# Reshaping a minibinder's interface with a CENP-V/GFA domain protein

The target was a CENP-V/GFA domain-containing protein from Gammaproteobacteria, possibly represented here by a single domain. Its binding site spanned several strands and their neighbouring loops.

Target sequence: MENKTTGGCLCGQFRFETSSELIAPHFCHCGDCRKLYGAVGAGFVVLEDQTSMTGDLSIYETNGDSGNRKQHLFCGVCGTPVGERVDAYPGTLVFTPGTLDNPEAFVPEAHFWVSKKAPWTRLDDSLSQLDTQPEG

Starting binder, a helical design of 87 residues: SYTDRVIAILQEYDYGPLLYVLMKIVQRYRRRIRQLRRMIRELKAAGMSGEAKREIKRNRRALKKKKATLMRVMNIALALVEEVKNQ

Co-folded model of the target and the binder:
Amino acid sequence: MENKTTGGCLCGQFRFETSSELIAPHFCHCGDCRKLYGAVGAGFVVLEDQTSMTGDLSIYETNGDSGNRKQHLFCGVCGTPVGERVDAYPGTLVFTPGTLDNPEAFVPEAHFWVSKKAPWTRLDDSLSQLDTQPEG
Amino acid sequence: SYTDRVIAILQEYDYGPLLYVLMKIVQRYRRRIRQLRRMIRELKAAGMSGEAKREIKRNRRALKKKKATLMRVMNIALALVEEVKNQ
């Protein structure tokens, strides 16, 4: 069955529609996500060639220590954080679950960067917790 | 296949967030490539009208692009595995 997932920003000028499955739905506890999204990051990945978009997004670029460039996408009118393009994930888009018209479509699988979690965030221990690569 | 071997390698490691996402993306591209191949087979079996030939050509271009993108994703994932192994 082909289901289409839809969403957009608060003001509605940016919209998307995707027939992609939502890949790796997750929370992210890193410091960048805390600043960008106010408390905790969250996202899911879709295939770009199964996704259509209307409207405009503003971009803020960051670079990771490994050279993993990210473009953080947001609505320039209402400020909604929409998602990311990540160089390590060619051919994909990342969207925030807050953009979903049906929030029940987001079924998170994991918490990323739990070692970076703020002390005032509490976790449900039932999800997988993924941290830094082995090095310390 | 090579993609299957890459997925097996990625599944053997206790990995962090980046490898987790990369493995899921590799699996999704593999599924999409299989889907495109099936669509081409079905178009050929339905007859080779001018319309069918044009659609096959479009799907072959999409397939080639997806294979190239999958190779880039797999190379990124394998490079990260080598970093993990050398720690």
């Amino acid at each position: 069955m082909e289901n289409k997932t839809t969403g957009g920003c608060l003001c509605g000028q940016f919209r998307f529609e995707t027939s992609s499955e939502l890949i790796a739905p997750h929370f992210c506890h890193c410091g960048d996500c805390r600043k960008l999204y106010g408390a905790v990051g969250a996202g899911f990945v879709v295939l770009e060639d199964q996704t259509s978009m209307t409207g405009d997004l503003s971009i803020y670029e960051t670079n990771g220590d490994s050279g993993n460039r990210k473009q953080h996408l947001f609505c320039g009118v209402c400020g909604t954080p929409v998602g990311e393009r990540v160089d390590a994930y060619p051919g994909t888009l990342v969207f925030t679950p807050g953009t979903l018209d049906n929030p029940e479509a987001f079924v998170p699988e994991a918490h990323f960067w739990v070692s970076k979690k703020a002390p005032w965030t509490r976790l449900d221990d039932s999800l997988s917790q993924l941290d830094t690569q082995p090095e310390g | 296949s090579y993609t299957d071997r890459v997925i097996a390698i990625l599944q053997e490691y206790d990995y962090g967030p980046l490898l987790y996402v990369l493995m899921k993306i590799v699996q999704r591209y593999r599924r999409r490539i299989r889907q495109l191949r099936r669509m081409i087979r079905e178009l050929k079996a339905a007859g080779m009208s001018g319309e069918a030939k044009r659609e096959i050509k479009r799907n072959r271009r999409a397939l080639k692009k997806k294979k190239a993108t999958l190779m880039r994703v797999m190379n990124i994932a394998l490079a990260l595995v080598e970093e993990v192994k050398n720690q």

The binder's second helix lay across target strand residues V45, L47, T92, F112 and L130 and loop residue Y89. Its third helix rested against target A88 and P90, while target E21, D49 and E109 offered acidic partners.

However plausible, all structures and binding effects here were computed, not measured. Each round changed the running best, at first the starting binder.

## Round 1: R28A

Binder R28, in the second helix, lay against target E21, I23 and L47 before being cut back to alanine. The predicted binding verdict on R28A: improved, making this the running best.

A28 kept only target I23. Nearby, binder K24 gained a salt bridge to target E109, and binder R32 reached target Q50. Removing a long side chain may have let its neighbours settle more comfortably.

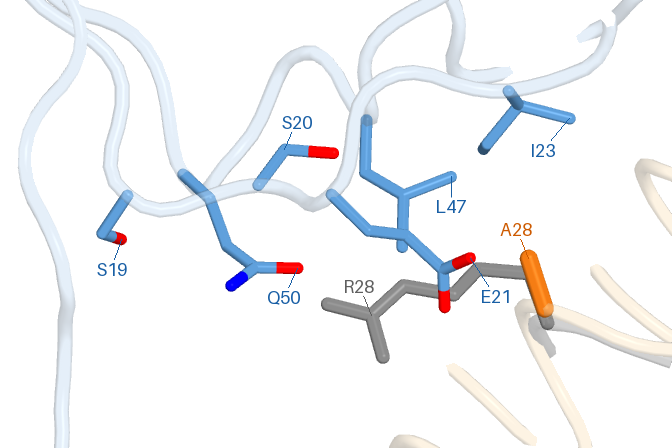
R28A beside target E21, I23 and L47, with the old side chain gray, the new one orange and target residues blue. These views use one predicted model apiece and draw its polar contacts as dashes; the text counts only contacts that most of the models share.

## Round 2: Y13F+Y29I

Binder Y13, in the first helix, had no steady partner, while Y29, in the second, touched target L47 and hydrogen-bonded to the target's G91 backbone. In silico, the Y13F+Y29I variant's affinity declined relative to the running best, and it was dropped.

F13 grazed target W113, and I29 kept target L47 without the hydrogen bond. The binder shifted, gaining polar contacts near its N-terminus but losing third-helix contacts with target D49 and P90. That rearrangement may explain the decline, though neither change was isolated.

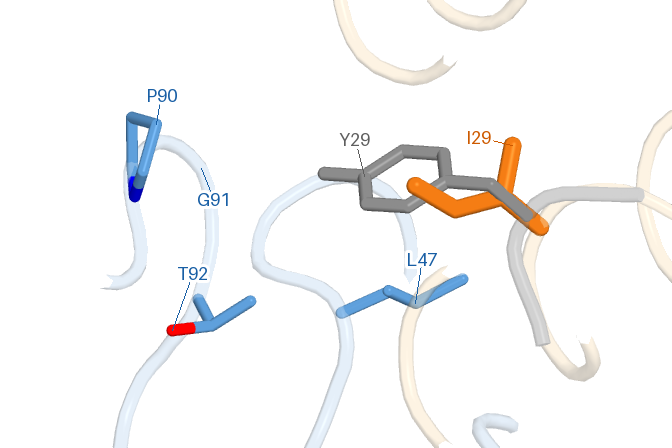
Y29I near target L47, P90 and G91.

## Round 3: V21W+L22M

In the second helix, binder V21 sat against target Y89 and F112, and binder L22 also met Y89. With V21W+L22M, the binder was predicted to bind far less readily, so the running best stayed.

W21 added target H26, V45 and V94 to valine's partners, while M22 kept target Y89. Tryptophan may have crowded a space suited to valine, although the flexible methionine could share the blame. Touching more residues need not mean fitting better.

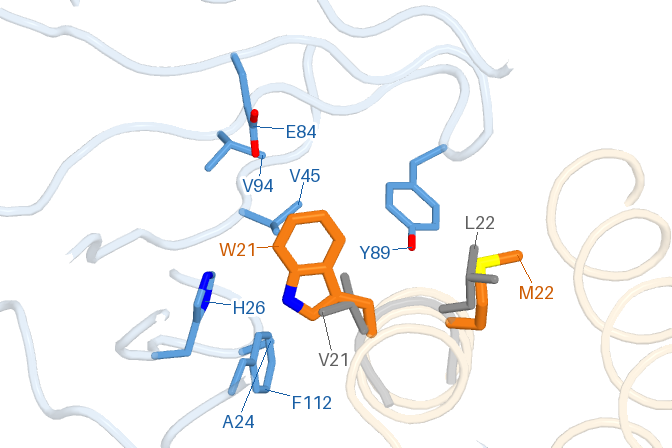
V21W+L22M among target H26, V45, Y89, V94 and F112.

## Round 4: A28K+L80H

Binder A28 touched target I23, and L80, in the third helix, only brushed target Q133. The computed verdict on A28K+L80H was that binding worsened, and both changes were discarded.

K28 formed a salt bridge with target E21 and H80 skimmed target N68, but binder R32 lost target Q50. As with arginine, a long side chain at position 28 may have hindered its neighbour, though H80 could also have contributed.

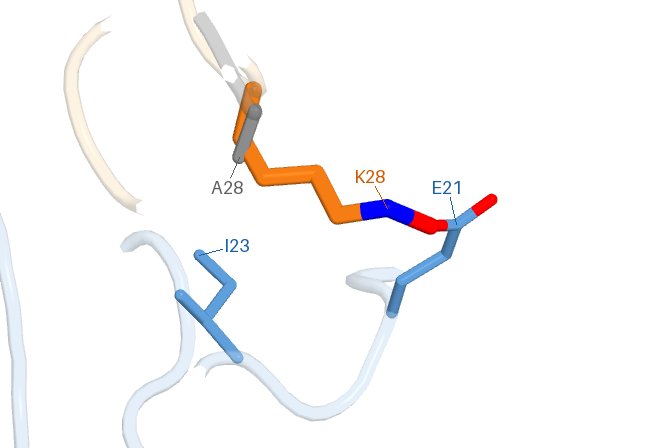
A28K beside target E21 and I23.

## Round 5: P17T+Q35M

Binder P17, early in the second helix, nestled among target F112, W113, L130 and D131, whereas binder Q35 had no stable contact. Modelled affinity for P17T+Q35M fell below that of the running best, which was retained.

T17 held only target F112, M35 reached target E2, and the binder moved on the surface. Losing the close fit of proline's compact ring was a plausible cause, but the pairing left this uncertain.

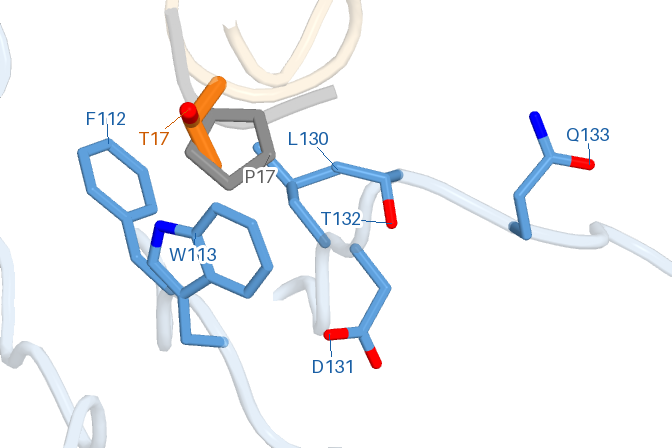
P17T near target F112, W113, L130 and D131.

## Round 6: Y15H+G16H

In the loop before the second helix, binder Y15 lightly touched target L130 and T132, and binder G16 shared a backbone hydrogen bond with T132. Carrying Y15H+G16H, the binder was expected to bind more readily and became the running best.

Both histidines made backbone-to-backbone hydrogen bonds with target D131. H15 also lay against target Q133 and P134, and H16 against target T132. Closer pairing of the loops seemingly outweighed the loss of binder K24's salt bridge, though neither change alone could be credited.

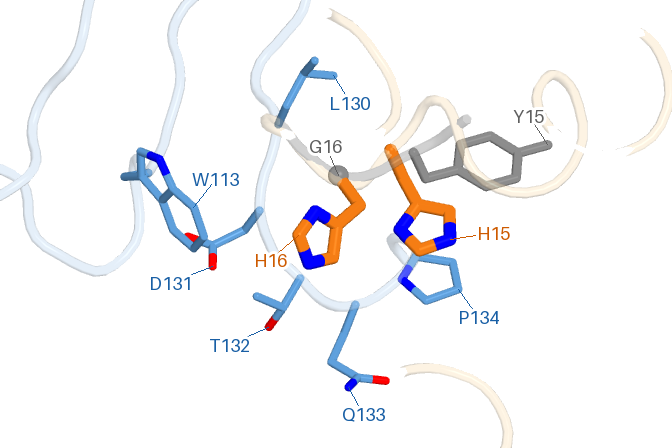
Y15H+G16H alongside target D131, T132, Q133 and P134.

## Round 7: Y29R+Q87F

Binder Y29 now touched target L47 and hydrogen-bonded to the backbone of target P90 and G91; the binder's terminal Q87 had no steady partner. The predicted binding verdict on Y29R+Q87F: steady, so neither was adopted.

R29 reproduced tyrosine's contacts, and F87 found no lasting ones. Arginine's aliphatic stem and hydrogen-bonding tip probably let it stand in for tyrosine.

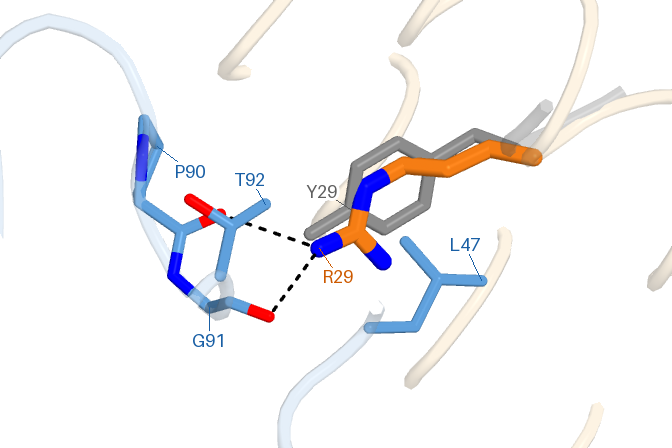
Y29R beside target L47, P90 and G91.

## Round 8: R32S+I76K

Binder R32, in the second helix, leaned on target L47 and Q50, and binder I76, in the third, on target A88 and P90. In silico, the R32S+I76K variant's affinity was on par with the running best, which stayed.

S32 hydrogen-bonded to target Q50, and K76 kept isoleucine's partners. Lysine's hydrocarbon stretch may have supplied enough of the same nonpolar surface.

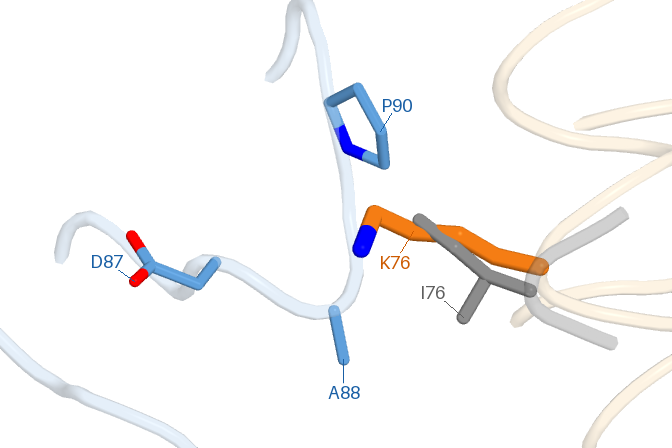
I76K near target D87, A88 and P90.

## Round 9: R32D

Binder R32, still against target L47 and Q50, had its charge reversed. With R32D, the binder was predicted to bind as before, and the change was not kept.

D32 touched target L47 and hydrogen-bonded to target Q50, but sat near the like charge of target D49. The bond may have offset the repulsion, or this position may simply have contributed little.

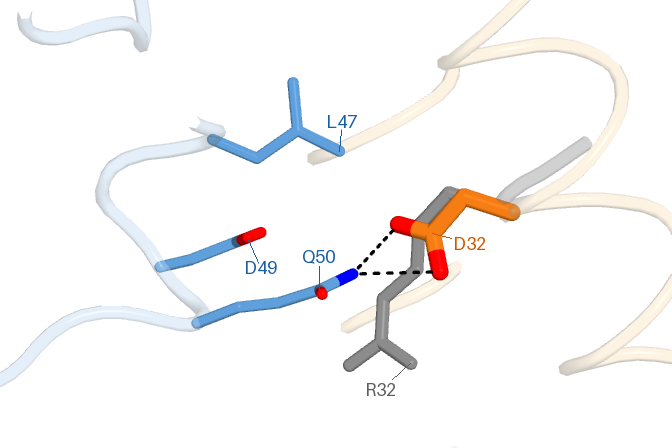
R32D beside target L47, D49 and Q50.

## Round 10: A28T

Binder A28, which touched target I23, became the slightly larger threonine. The computed verdict on A28T was essentially unchanged binding, so alanine remained.

T28 reached target L47 as well as I23, while binder Y29 lost its hydrogen bonds to the target backbone. There was apparently room for a small branched residue, but no net reward.

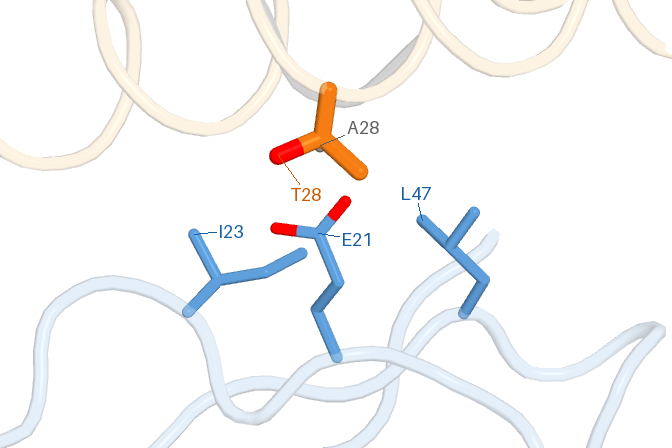
A28T near target E21, I23 and L47.

## Round 11: Y20W+K24I

In the second helix, binder Y20 contacted target A24, F112 and L130 and hydrogen-bonded to target E109; binder K24 also met target A24. Modelled affinity for Y20W+K24I declined relative to the running best, and the pair was rejected.

W20 spread onto target E109 and A110 without that hydrogen bond, and I24 added target I23. Removing both a hydroxyl and a positive charge near an acidic residue may have cost more than the extra packing returned.

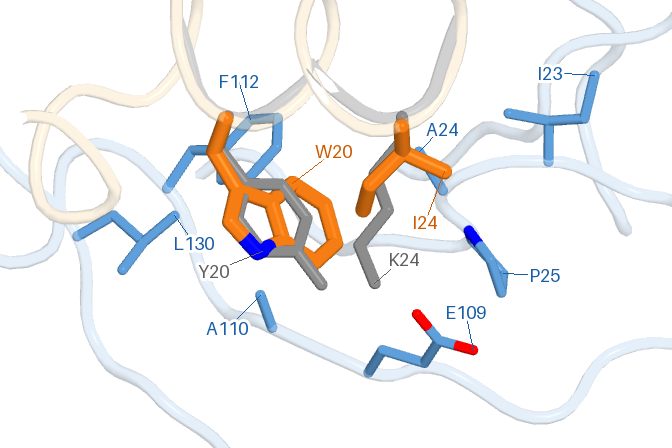
Y20W+K24I among target I23, A24, E109, A110 and F112.

## Round 12: D14S

Binder loop residue D14 made only glancing contact with target L130. Bearing D14S, the binder was expected to bind much as before, leaving the running best in place.

S14 grazed the same residue, suggesting that the interface depended little on this side chain.

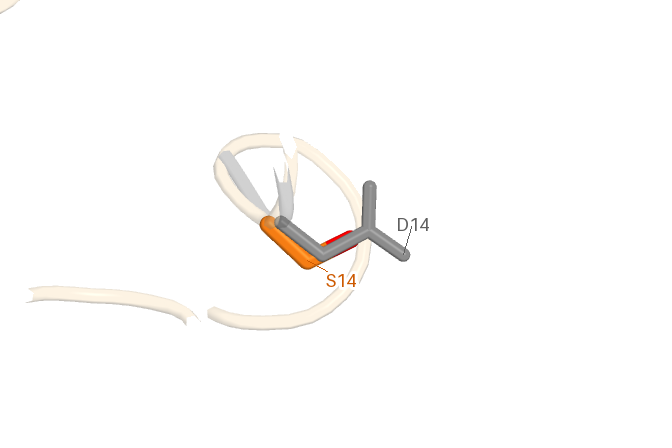
D14S, with no target residue close enough to be drawn.

## Round 13: H15Y+Y29M

Binder H15 paired with the backbone of target D131 and touched target Q133 and P134. Binder Y29 met target L47 and bonded to the backbone of target P90 and G91. The predicted binding verdict on H15Y+Y29M: improved, and both changes were carried forward.

Y15 kept histidine's contacts and added target T132. M29 lay against target L47 and G91, giving up the hydrogen bonds. Better packing at either position could explain the gain.

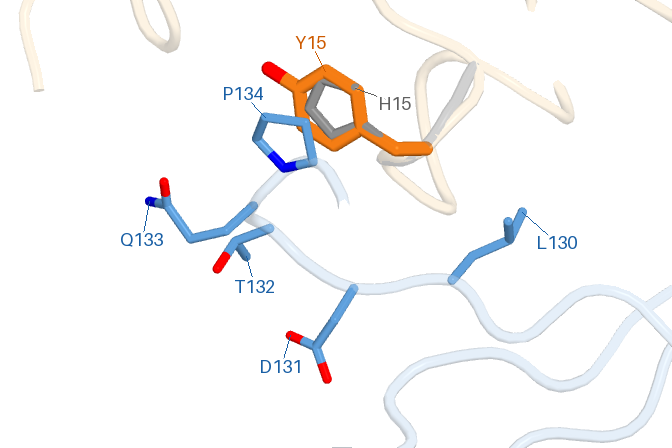
H15Y alongside target D131, T132, Q133 and P134.

## Round 14: P17H+R32I

Binder P17 sat among target F112, W113, L130 and D131. Binder R32 touched target L47 and Q50 and now formed a salt bridge with target D49. In silico, the P17H+R32I variant's affinity fell far below the running best, and it was set aside.

H17 kept proline's partners and added hydrogen bonds to the target backbone, but binder Y15 lost its hold on target D131, T132 and Q133. I32 retained only target Q50. Since position 32 had tolerated other changes, replacing proline and disturbing the adjacent loop was the likelier, though unproven, cause.

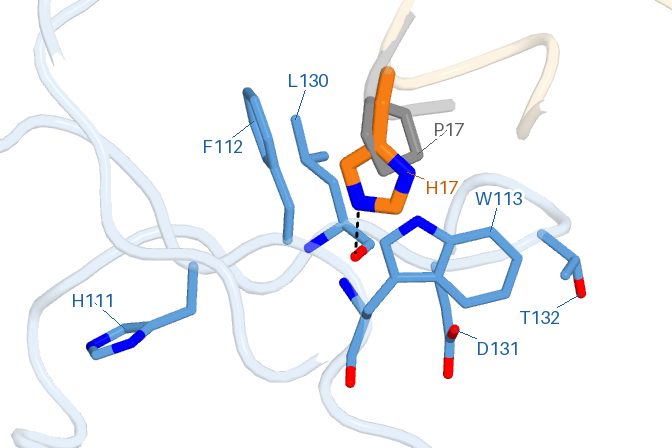
P17H among target F112, W113, L130 and D131.

## Round 15: M29I

Binder M29 rested against target L47 and G91. With M29I, the binder was predicted to bind about as readily, and methionine stayed.

I29 only brushed target L47, while binder K66 regained packing against target D49. Methionine's particular contacts therefore seemed dispensable.

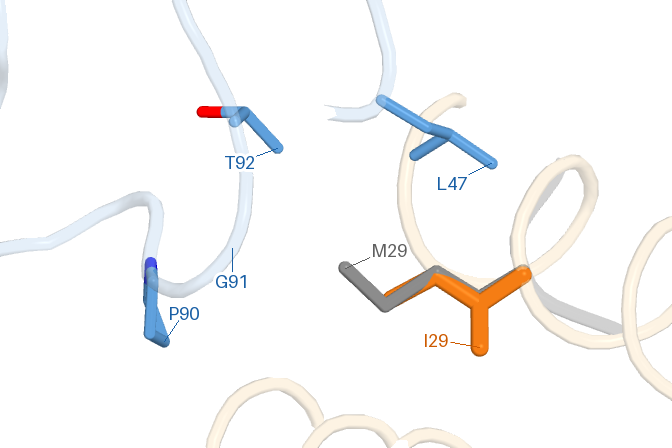
M29I near target L47, P90 and G91.

## Round 16: Y15H

Binder Y15 bonded to the backbone of target D131 and lay along target T132, Q133 and P134. The computed verdict on Y15H was that binding held steady, so tyrosine remained.

H15 lost only target T132. The similarity of the two rings here hinted that Y29M mattered in round 13 and G16H in round 6, although neither was tried alone.

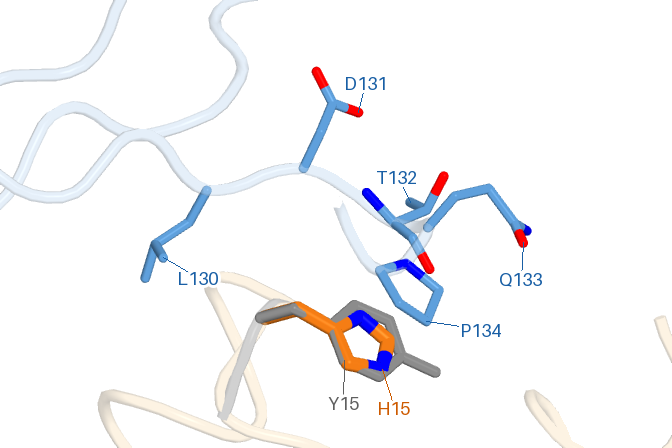
Y15H alongside target D131, T132, Q133 and P134.

## What the target wants from a binder

The overall best came from round 13. It differed from the start by G16H+R28A+Y29M and was predicted to bind far better, with a confidently modelled interface.

Final sequence: SYTDRVIAILQEYDYHPLLYVLMKIVQAMRRRIRQLRRMIRELKAAGMSGEAKREIKRNRRALKKKKATLMRVMNIALALVEEVKNQ

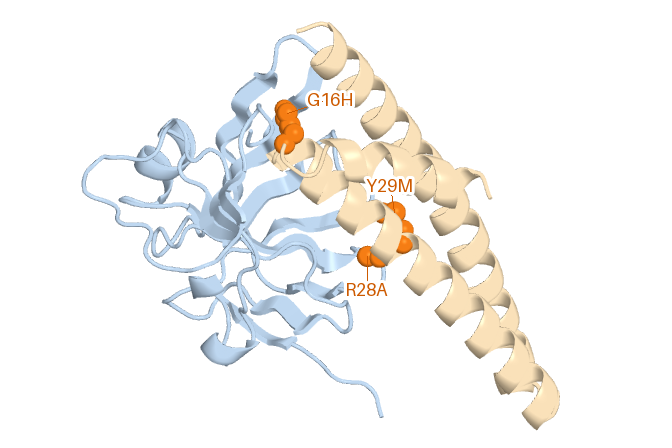
The whole final complex, with the target pale blue, the binder pale orange and side chains that differ from the start as orange spheres.

The predictions favored a largely nonpolar second helix, with binder P17, Y20, V21, L22 and I25 covering the surface around target Y89, F112 and L130. Designs fared better with proline at 17, a hydrogen-bonding tyrosine at 20 and compact valine at 21, although each was replaced only alongside another change. The third helix covered target P90, and binder R31, R32 and K66 supplied salt bridges to target E21 or D49.

The models also favored a loop paired with the backbone of target D131, with tyrosine or histidine at binder position 15 and histidine at 16. Position 28 suited a small residue, alanine or threonine, and position 29 a nonpolar one, methionine or, in the final setting, isoleucine. Positions 14, 32 and 76 tolerated some variation.

The predictions argued against long, positively charged residues at 28, tryptophan at 20 or 21, and replacing P17. Side chains that fitted their space and preserved their neighbours' contacts appeared to matter more than simply touching more of the target.